# Designing a nanobody against a Xenorhabdus phage integrase SAM-like domain-containing protein

The target is a phage integrase SAM-like domain-containing protein from Xenorhabdus.

Target sequence: MLRRAEKISWDELLEEYFRSHMLRPTTKRSYDEVKRGFVNFMGETMLPEEVTHRDVLRWRCYLLGQKKQSVHSWNNKVVHLWAIFNFGIEKRLLPNSQNPFNGVTGKK

Starting nanobody (both chains are numbered sequentially): QVQLVESGGGLVQTGGSLRLSCAASGRTSSNDVYGWFRQAPGKEREFVSSIYPALDITFYANSVKGRFTISRDNAKNTVYLQMNSLKAEDTAVYYCAAGDIYRVNPNDPEDYDYWGQGTQVTVSS

In silico complex, binder last:
Amino acid sequence: MLRRAEKISWDELLEEYFRSHMLRPTTKRSYDEVKRGFVNFMGETMLPEEVTHRDVLRWRCYLLGQKKQSVHSWNNKVVHLWAIFNFGIEKRLLPNSQNPFNGVTGKK
Amino acid sequence: QVQLVESGGGLVQTGGSLRLSCAASGRTSSNDVYGWFRQAPGKEREFVSSIYPALDITFYANSVKGRFTISRDNAKNTVYLQMNSLKAEDTAVYYCAAGDIYRVNPNDPEDYDYWGQGTQVTVSS
């Protein structure tokens, strides 16, 4: 007998995040935009729990190296996604033992 | 529930330096985000710098990059803004602010919940 584990989608994770934190509409849009950018890079079929530290480093290399985004732009994305993942881990919505966005910031 | 007190402002000549301090007290958290904002007469409050202690990440407005440095002394619950190569355009009241890592955009003053009284910085030519 196979039992499928319940796995939270990106939309569900963000819905829980926004329910738990009172964000101004413009701030909420910033979180949505950053999440959308990451999901577009990873592929729509990747679930939040499947994100690895290596995946995050690949995104960093793409954004800084190929897209020529600044370190500040990268660090801004990191603070948003770190917060989402830390929330998910603390609330046990994600099974991860460590936040994949730990220690990925760039230096200026 | 967080109280913020700025100090270190004053009068300085163009090219000079000042170090602002922001002492945080009350119910602080390792997830607090701290920011420096400034407001010149007749202008809106603008972002200067912010620090995320939990992540050891800093942000700077383009107008101050390379001249200003934000830092934190965890033991003293104090955030600093080292301001070098000061210009007339840096003249403003400087405010310290604190917010929650889960709720802030680093450069948006409306996302910060707690504010200090401000300290005047005046740069004369």

All structures and binding outcomes here are computed, not measured.

## Trial 1: p.Asp111His

How does p.Asp111His, in the binder's CDR3 loop, compare with the starting design, the first baseline?

Prediction: It ranks far lower, with no reliable bound structure. Asp111 forms a salt bridge with target Arg24, and both touches and hydrogen-bonds to target Thr27. Histidine lacks the negative charge, which probably costs the arginine pairing.

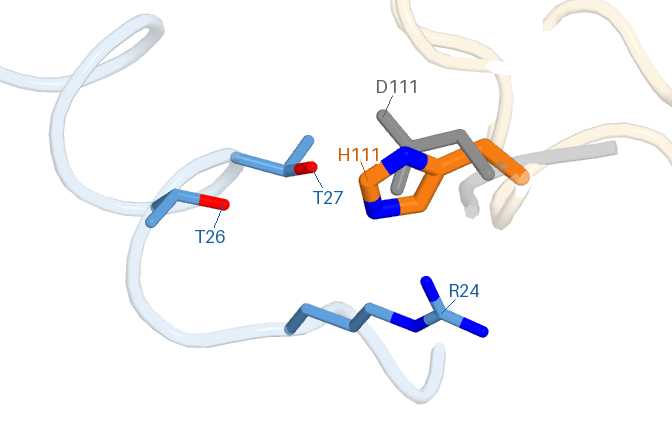
Close-up of p.Asp111His with target Arg24, Thr26 and Thr27, showing the old side chain in gray, the new one in orange and target residues in blue. Dashes in these pictures mark polar contacts in a single prediction; some don't hold up in repeat predictions, and the text doesn't count them.

## Trial 2: p.Tyr102Trp

What does a larger aromatic ring do in CDR3, with p.Tyr102Trp?

Prediction: The variant is predicted to bind far worse, and its placement becomes uncertain. Tyr102 nestles among target Tyr17, His21, Ala83 and Phe87, hydrogen-bonding to Asn86 and, through its backbone, to Tyr17. Tryptophan has a different outline and no hydroxyl, so it may fit this site poorly.

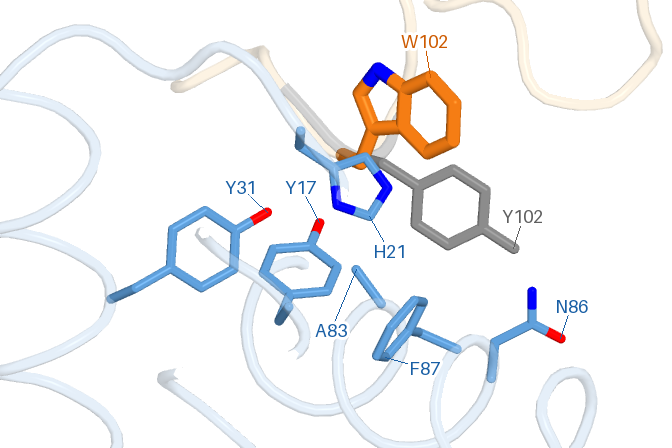
Close-up of p.Tyr102Trp with target Tyr17, His21, Tyr31, Ala83, Asn86 and Phe87.

## Trial 3: p.Asp111Phe

How does a hydrophobic ring fare at binder position 111, with p.Asp111Phe?

Prediction: This substitution ranks far below the baseline and yields no dependable complex. Phenylalanine can supply neither the salt bridge to target Arg24 nor the side-chain hydrogen bond to Thr27. Together with histidine, it suggests that a small, acidic residue belongs here.

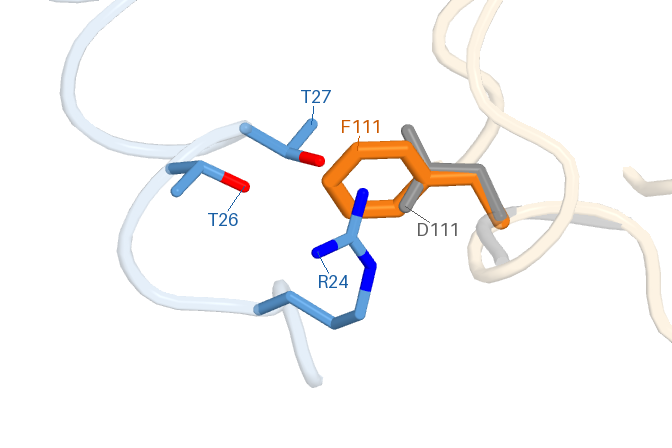
Close-up of p.Asp111Phe, overlaid on the earlier design's pose, with target Arg24, Thr26 and Thr27.

## Trial 4: p.Asn105Thr

What follows when p.Asn105Thr exchanges one small polar CDR3 residue for another?

Prediction: The design ranks far lower, without a well-defined binding arrangement. Asn105 rests against target Thr27 and hydrogen-bonds to Ser30 and His80. Threonine is shorter and branched, and its hydroxyl probably cannot span the partners that the amide reaches.

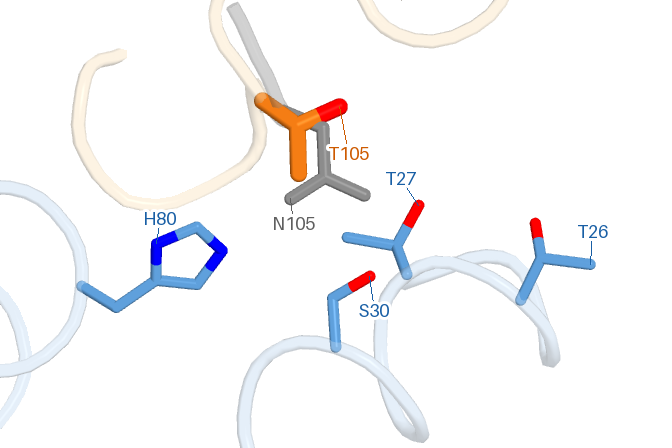
Close-up of p.Asn105Thr with target Thr26, Thr27, Ser30 and His80.

## Trial 5: p.Arg103Ser

What happens when p.Arg103Ser shortens a CDR3 side chain?

Prediction: Much worse binding is predicted, and the complex cannot be modelled reliably. Arg103 lies along target His21 and Leu23 and hydrogen-bonds to the backbone of Met22. Serine likely lacks the reach to engage this target loop.

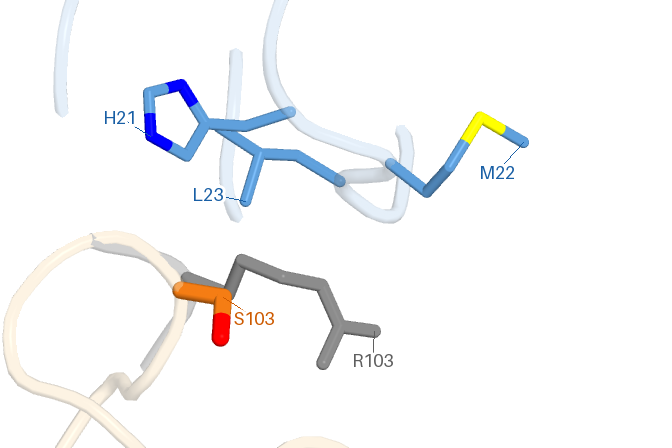
Close-up of p.Arg103Ser with target His21, Met22 and Leu23.

## Trial 6: p.Val104Tyr

How does the design respond to extra bulk in CDR3, with p.Val104Tyr?

Prediction: It ranks far lower, and no trustworthy placement emerges. Val104 only grazes target Tyr31, so lost contacts hardly explain the result. Tyrosine may crowd the interface or distort the binder's loop.

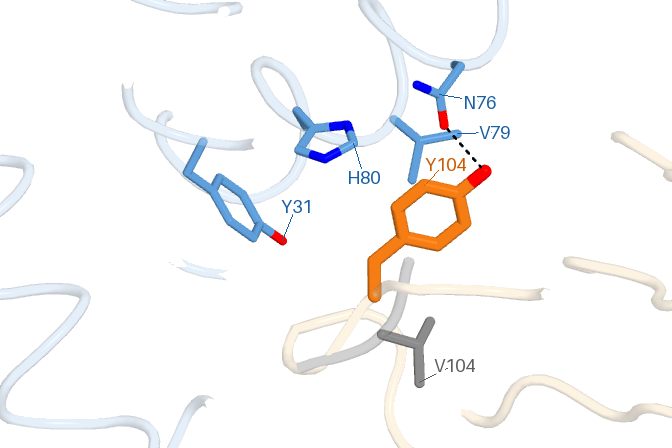
Close-up of p.Val104Tyr with target Tyr31, Asn76, Val79 and His80.

## Trial 7: p.Tyr102Leu

What about an aliphatic side chain at binder position 102, with p.Tyr102Leu?

Prediction: Leucine is predicted to bind far worse, leaving the docking uncertain. It has no flat ring to set among target Tyr17, His21 and Phe87, and no hydroxyl to offer Asn86. With both larger and smaller replacements disfavored, the site seems to select tyrosine's particular shape and polar tip.

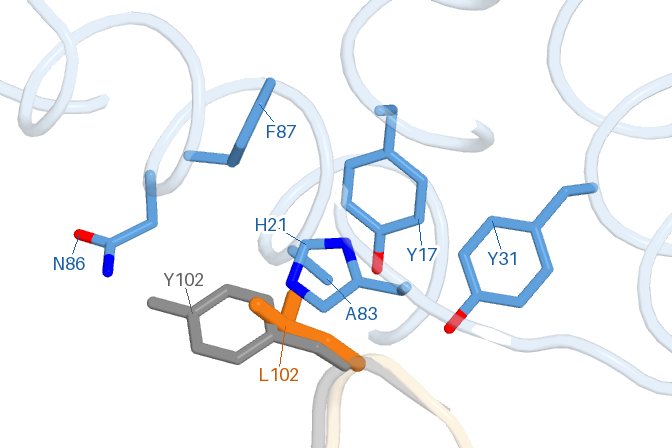
Close-up of p.Tyr102Leu, overlaid on the earlier design's pose, with target Tyr17, His21, Tyr31, Ala83, Asn86 and Phe87.

## Trial 8: p.Arg103Glu

Where does a charge reversal in CDR3, p.Arg103Glu, leave the design?

Prediction: It ranks far beneath the baseline, with no settled binding mode. Glutamate is shorter than arginine and cannot donate a side-chain hydrogen bond to the backbone of target Met22. Since neutral serine also fares badly, losing arginine's reach and donor groups may matter more than gaining a negative charge.

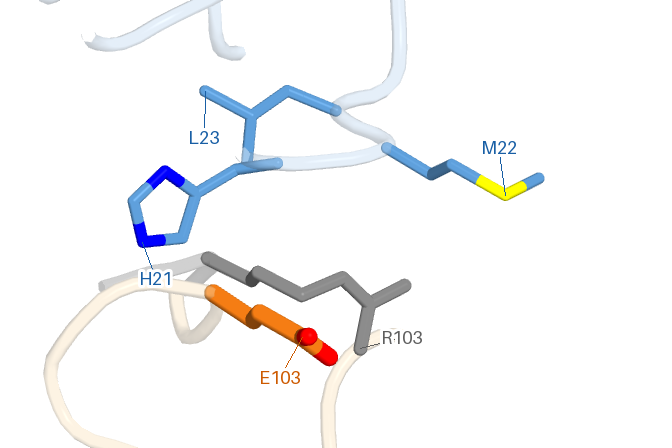
Close-up of p.Arg103Glu with target His21, Met22 and Leu23.

## Trial 9: p.Asp108Ser

What is the effect of removing a CDR3 charge with p.Asp108Ser?

Prediction: The ranking is far lower, and the bound structure is unreliable. Asp108 joins binder Glu110 and Asp111 in forming salt bridges with target Arg24. Neutral serine presumably weakens this acidic cluster, although the aspartate could also help shape its own loop.

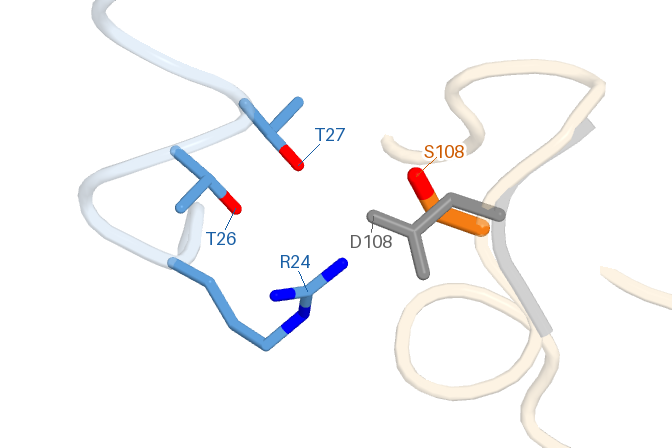
Close-up of p.Asp108Ser with target Arg24, Thr26 and Thr27.

## Trial 10: p.Asn107Asp

And what is the effect of adding a CDR3 charge with p.Asn107Asp?

Prediction: This variant ranks higher and becomes the baseline. Neither residue makes lasting contact with the target, and elsewhere the binder's framework Lys65 stops touching target His72. The contacts do not explain the gain; attraction to the positively charged target or a change in loop shape might.

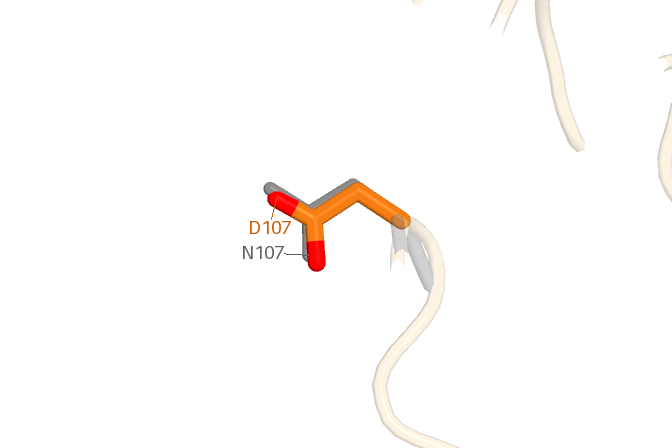
Close-up of p.Asn107Asp, with no target residue near enough to be drawn.

## Trial 11: p.Pro106Tyr

How does p.Pro106Tyr, which swaps a rigid CDR3 residue for an aromatic one, compare with the baseline carrying Asp107?

Prediction: Better binding is predicted, and Tyr106 is carried forward. Proline only brushes target Asn76, whereas tyrosine sits against it. The longer side chain probably covers surface that proline leaves unused.

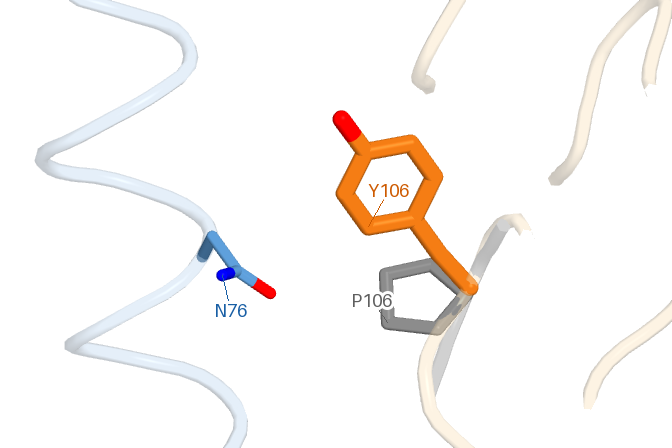
Close-up of p.Pro106Tyr with target Asn76.

## Trial 12: p.Ile101Asp

What does another acidic residue in CDR3 do, with p.Ile101Asp?

Prediction: The design ranks far lower and has no convincing docked structure. In the baseline, Ile101 leans on target Trp82, and its backbone hydrogen-bonds to target Tyr31. Aspartate replaces a hydrophobic contact with a charge that is likely costly to bury beside the tryptophan.

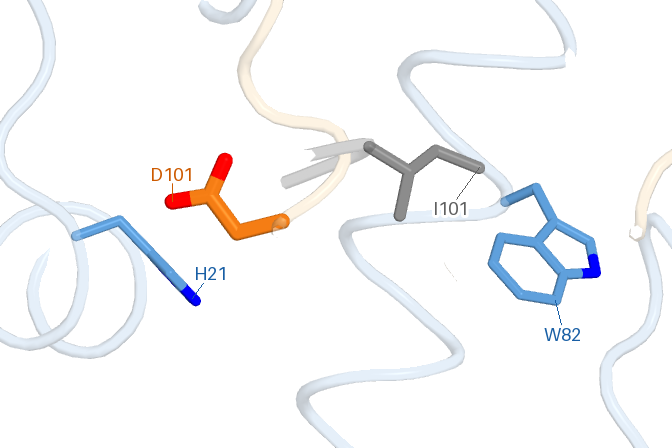
Close-up of p.Ile101Asp, overlaid on the earlier design's pose, with target His21 and Trp82.

## Trial 13: p.Ala54Ile

What happens when p.Ala54Ile enlarges a side chain in the binder's CDR2 loop?

Prediction: It ranks higher, so Ile54 joins Asp107 and Tyr106 in the baseline. Alanine scarcely reaches target Trp82, while isoleucine packs against it. The added bulk plausibly extends the hydrophobic cover that binder Leu55 and Ile101 already provide.

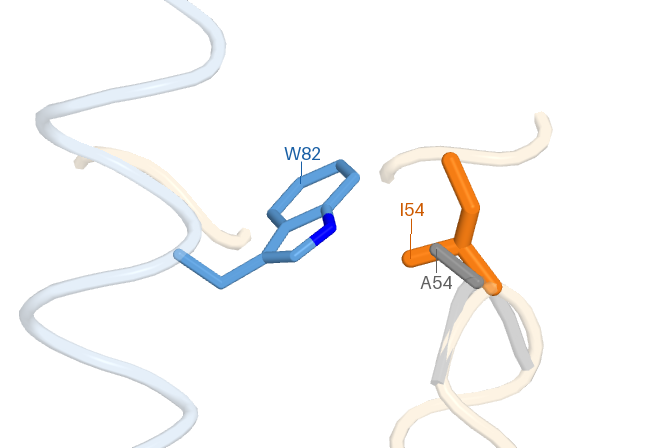
Close-up of p.Ala54Ile with target Trp82.

## Trial 14: p.Tyr106Trp

How does a larger ring fare at binder position 106, with p.Tyr106Trp?

Prediction: Tryptophan is predicted to bind far worse. In the current baseline, Tyr106 touches target His72 and Asn76 and hydrogen-bonds to His72. Trp106 still touches His72 but hydrogen-bonds to Asn76 instead.

Elsewhere, binder Ile57 gains contact with target Val78, but the backbones of binder Ile101 and Tyr102 lose their hydrogen bonds to target Tyr31, and binder Asn105 no longer rests on target Thr27. The bigger ring appears to shift CDR3 out of position.

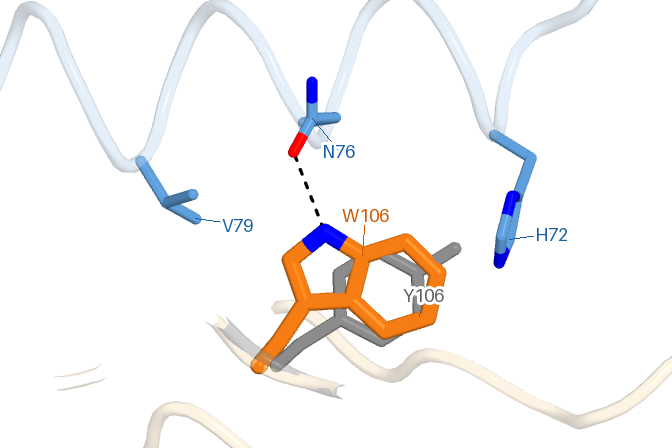
Close-up of p.Tyr106Trp with target His72, Asn76 and Val79.

## Trial 15: p.Phe59Leu

What comes of replacing a CDR2 ring with a branched chain, in p.Phe59Leu?

Prediction: The substitution ranks far below the baseline. Phe59 spreads across target His72, Asn75, Asn76 and Val79, while leucine retains only His72. Covering this helical surface seems to take a broad ring as well as hydrophobic character.

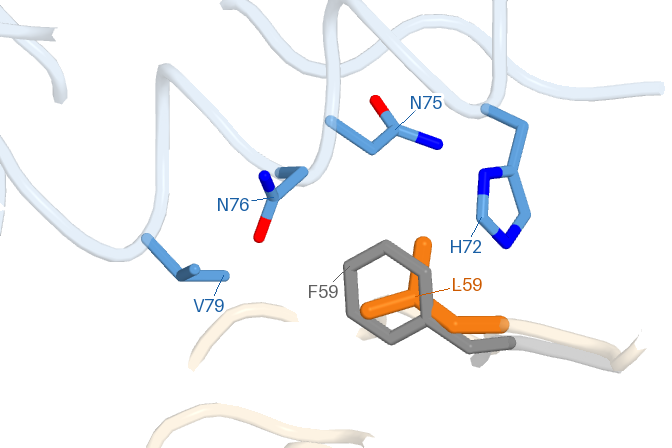
Close-up of p.Phe59Leu with target His72, Asn75, Asn76 and Val79.

## Trial 16: p.Tyr106Asn

How does a small polar residue fare at binder position 106, with p.Tyr106Asn?

Prediction: It ranks lower, though the drop is smaller than with tryptophan. Asparagine loses tyrosine's packing and hydrogen bond with target His72 and only skims Asn76. Proline and asparagine appear too short for this site, and tryptophan too bulky.

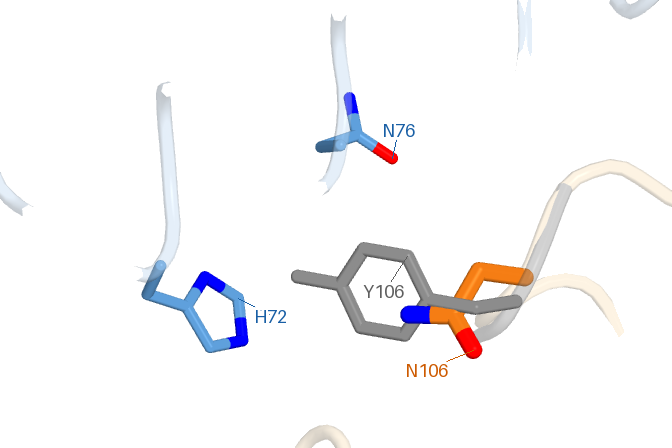
Close-up of p.Tyr106Asn with target His72 and Asn76.

## The final design

The best design combines p.Asn107Asp, p.Pro106Tyr and p.Ala54Ile. It ranks far higher than the start, and its interface is modelled with confidence.

Final sequence: QVQLVESGGGLVQTGGSLRLSCAASGRTSSNDVYGWFRQAPGKEREFVSSIYPILDITFYANSVKGRFTISRDNAKNTVYLQMNSLKAEDTAVYYCAAGDIYRVNYDDPEDYDYWGQGTQVTVSS

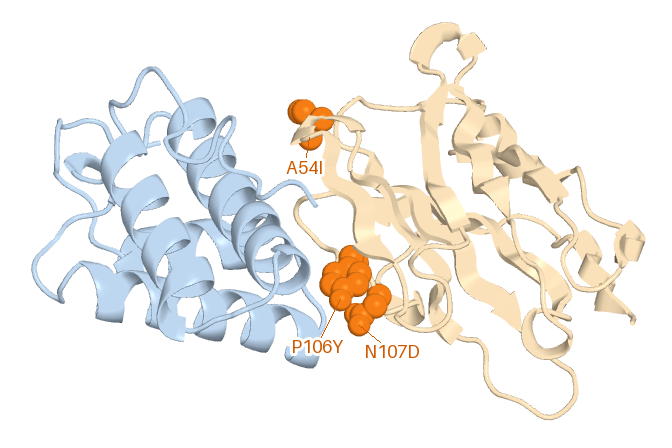
The whole final complex, with the target in pale blue, the binder in pale orange and side chains that differ from the start as orange spheres.

## What this target wants from a binder

On the target's helices, the predictions favor hydrophobic side chains of well-matched size. Binder Ile54, Leu55 and Ile101 cover target Trp82, while binder Tyr52, Leu55, Ile57 and Phe59 surround target Val79. Around target His72 and Asn76, phenylalanine is preferred at binder position 59 and tyrosine at 106. Binder Tyr102 suits the site formed by target Tyr17, His21, Ala83, Asn86 and Phe87.

The polar preferences look equally specific: binder Asp111 for target Arg24 and Thr27, binder Asn105 for target Ser30 and His80, and binder Arg103 beside the target loop bearing Leu23. Aspartate is also favored at binder positions 107 and 108, although neither holds a steady target contact in the final model.

The predictions argue against placing an acid at binder position 101, removing one at 108 or 111, shortening the side chains at 59, 103, 105 or 106, and enlarging Val104 to tyrosine. They also disfavor leucine at 102 and tryptophan at 102 or 106. Added bulk is favored where it turns a glancing touch into close packing without apparently displacing CDR3.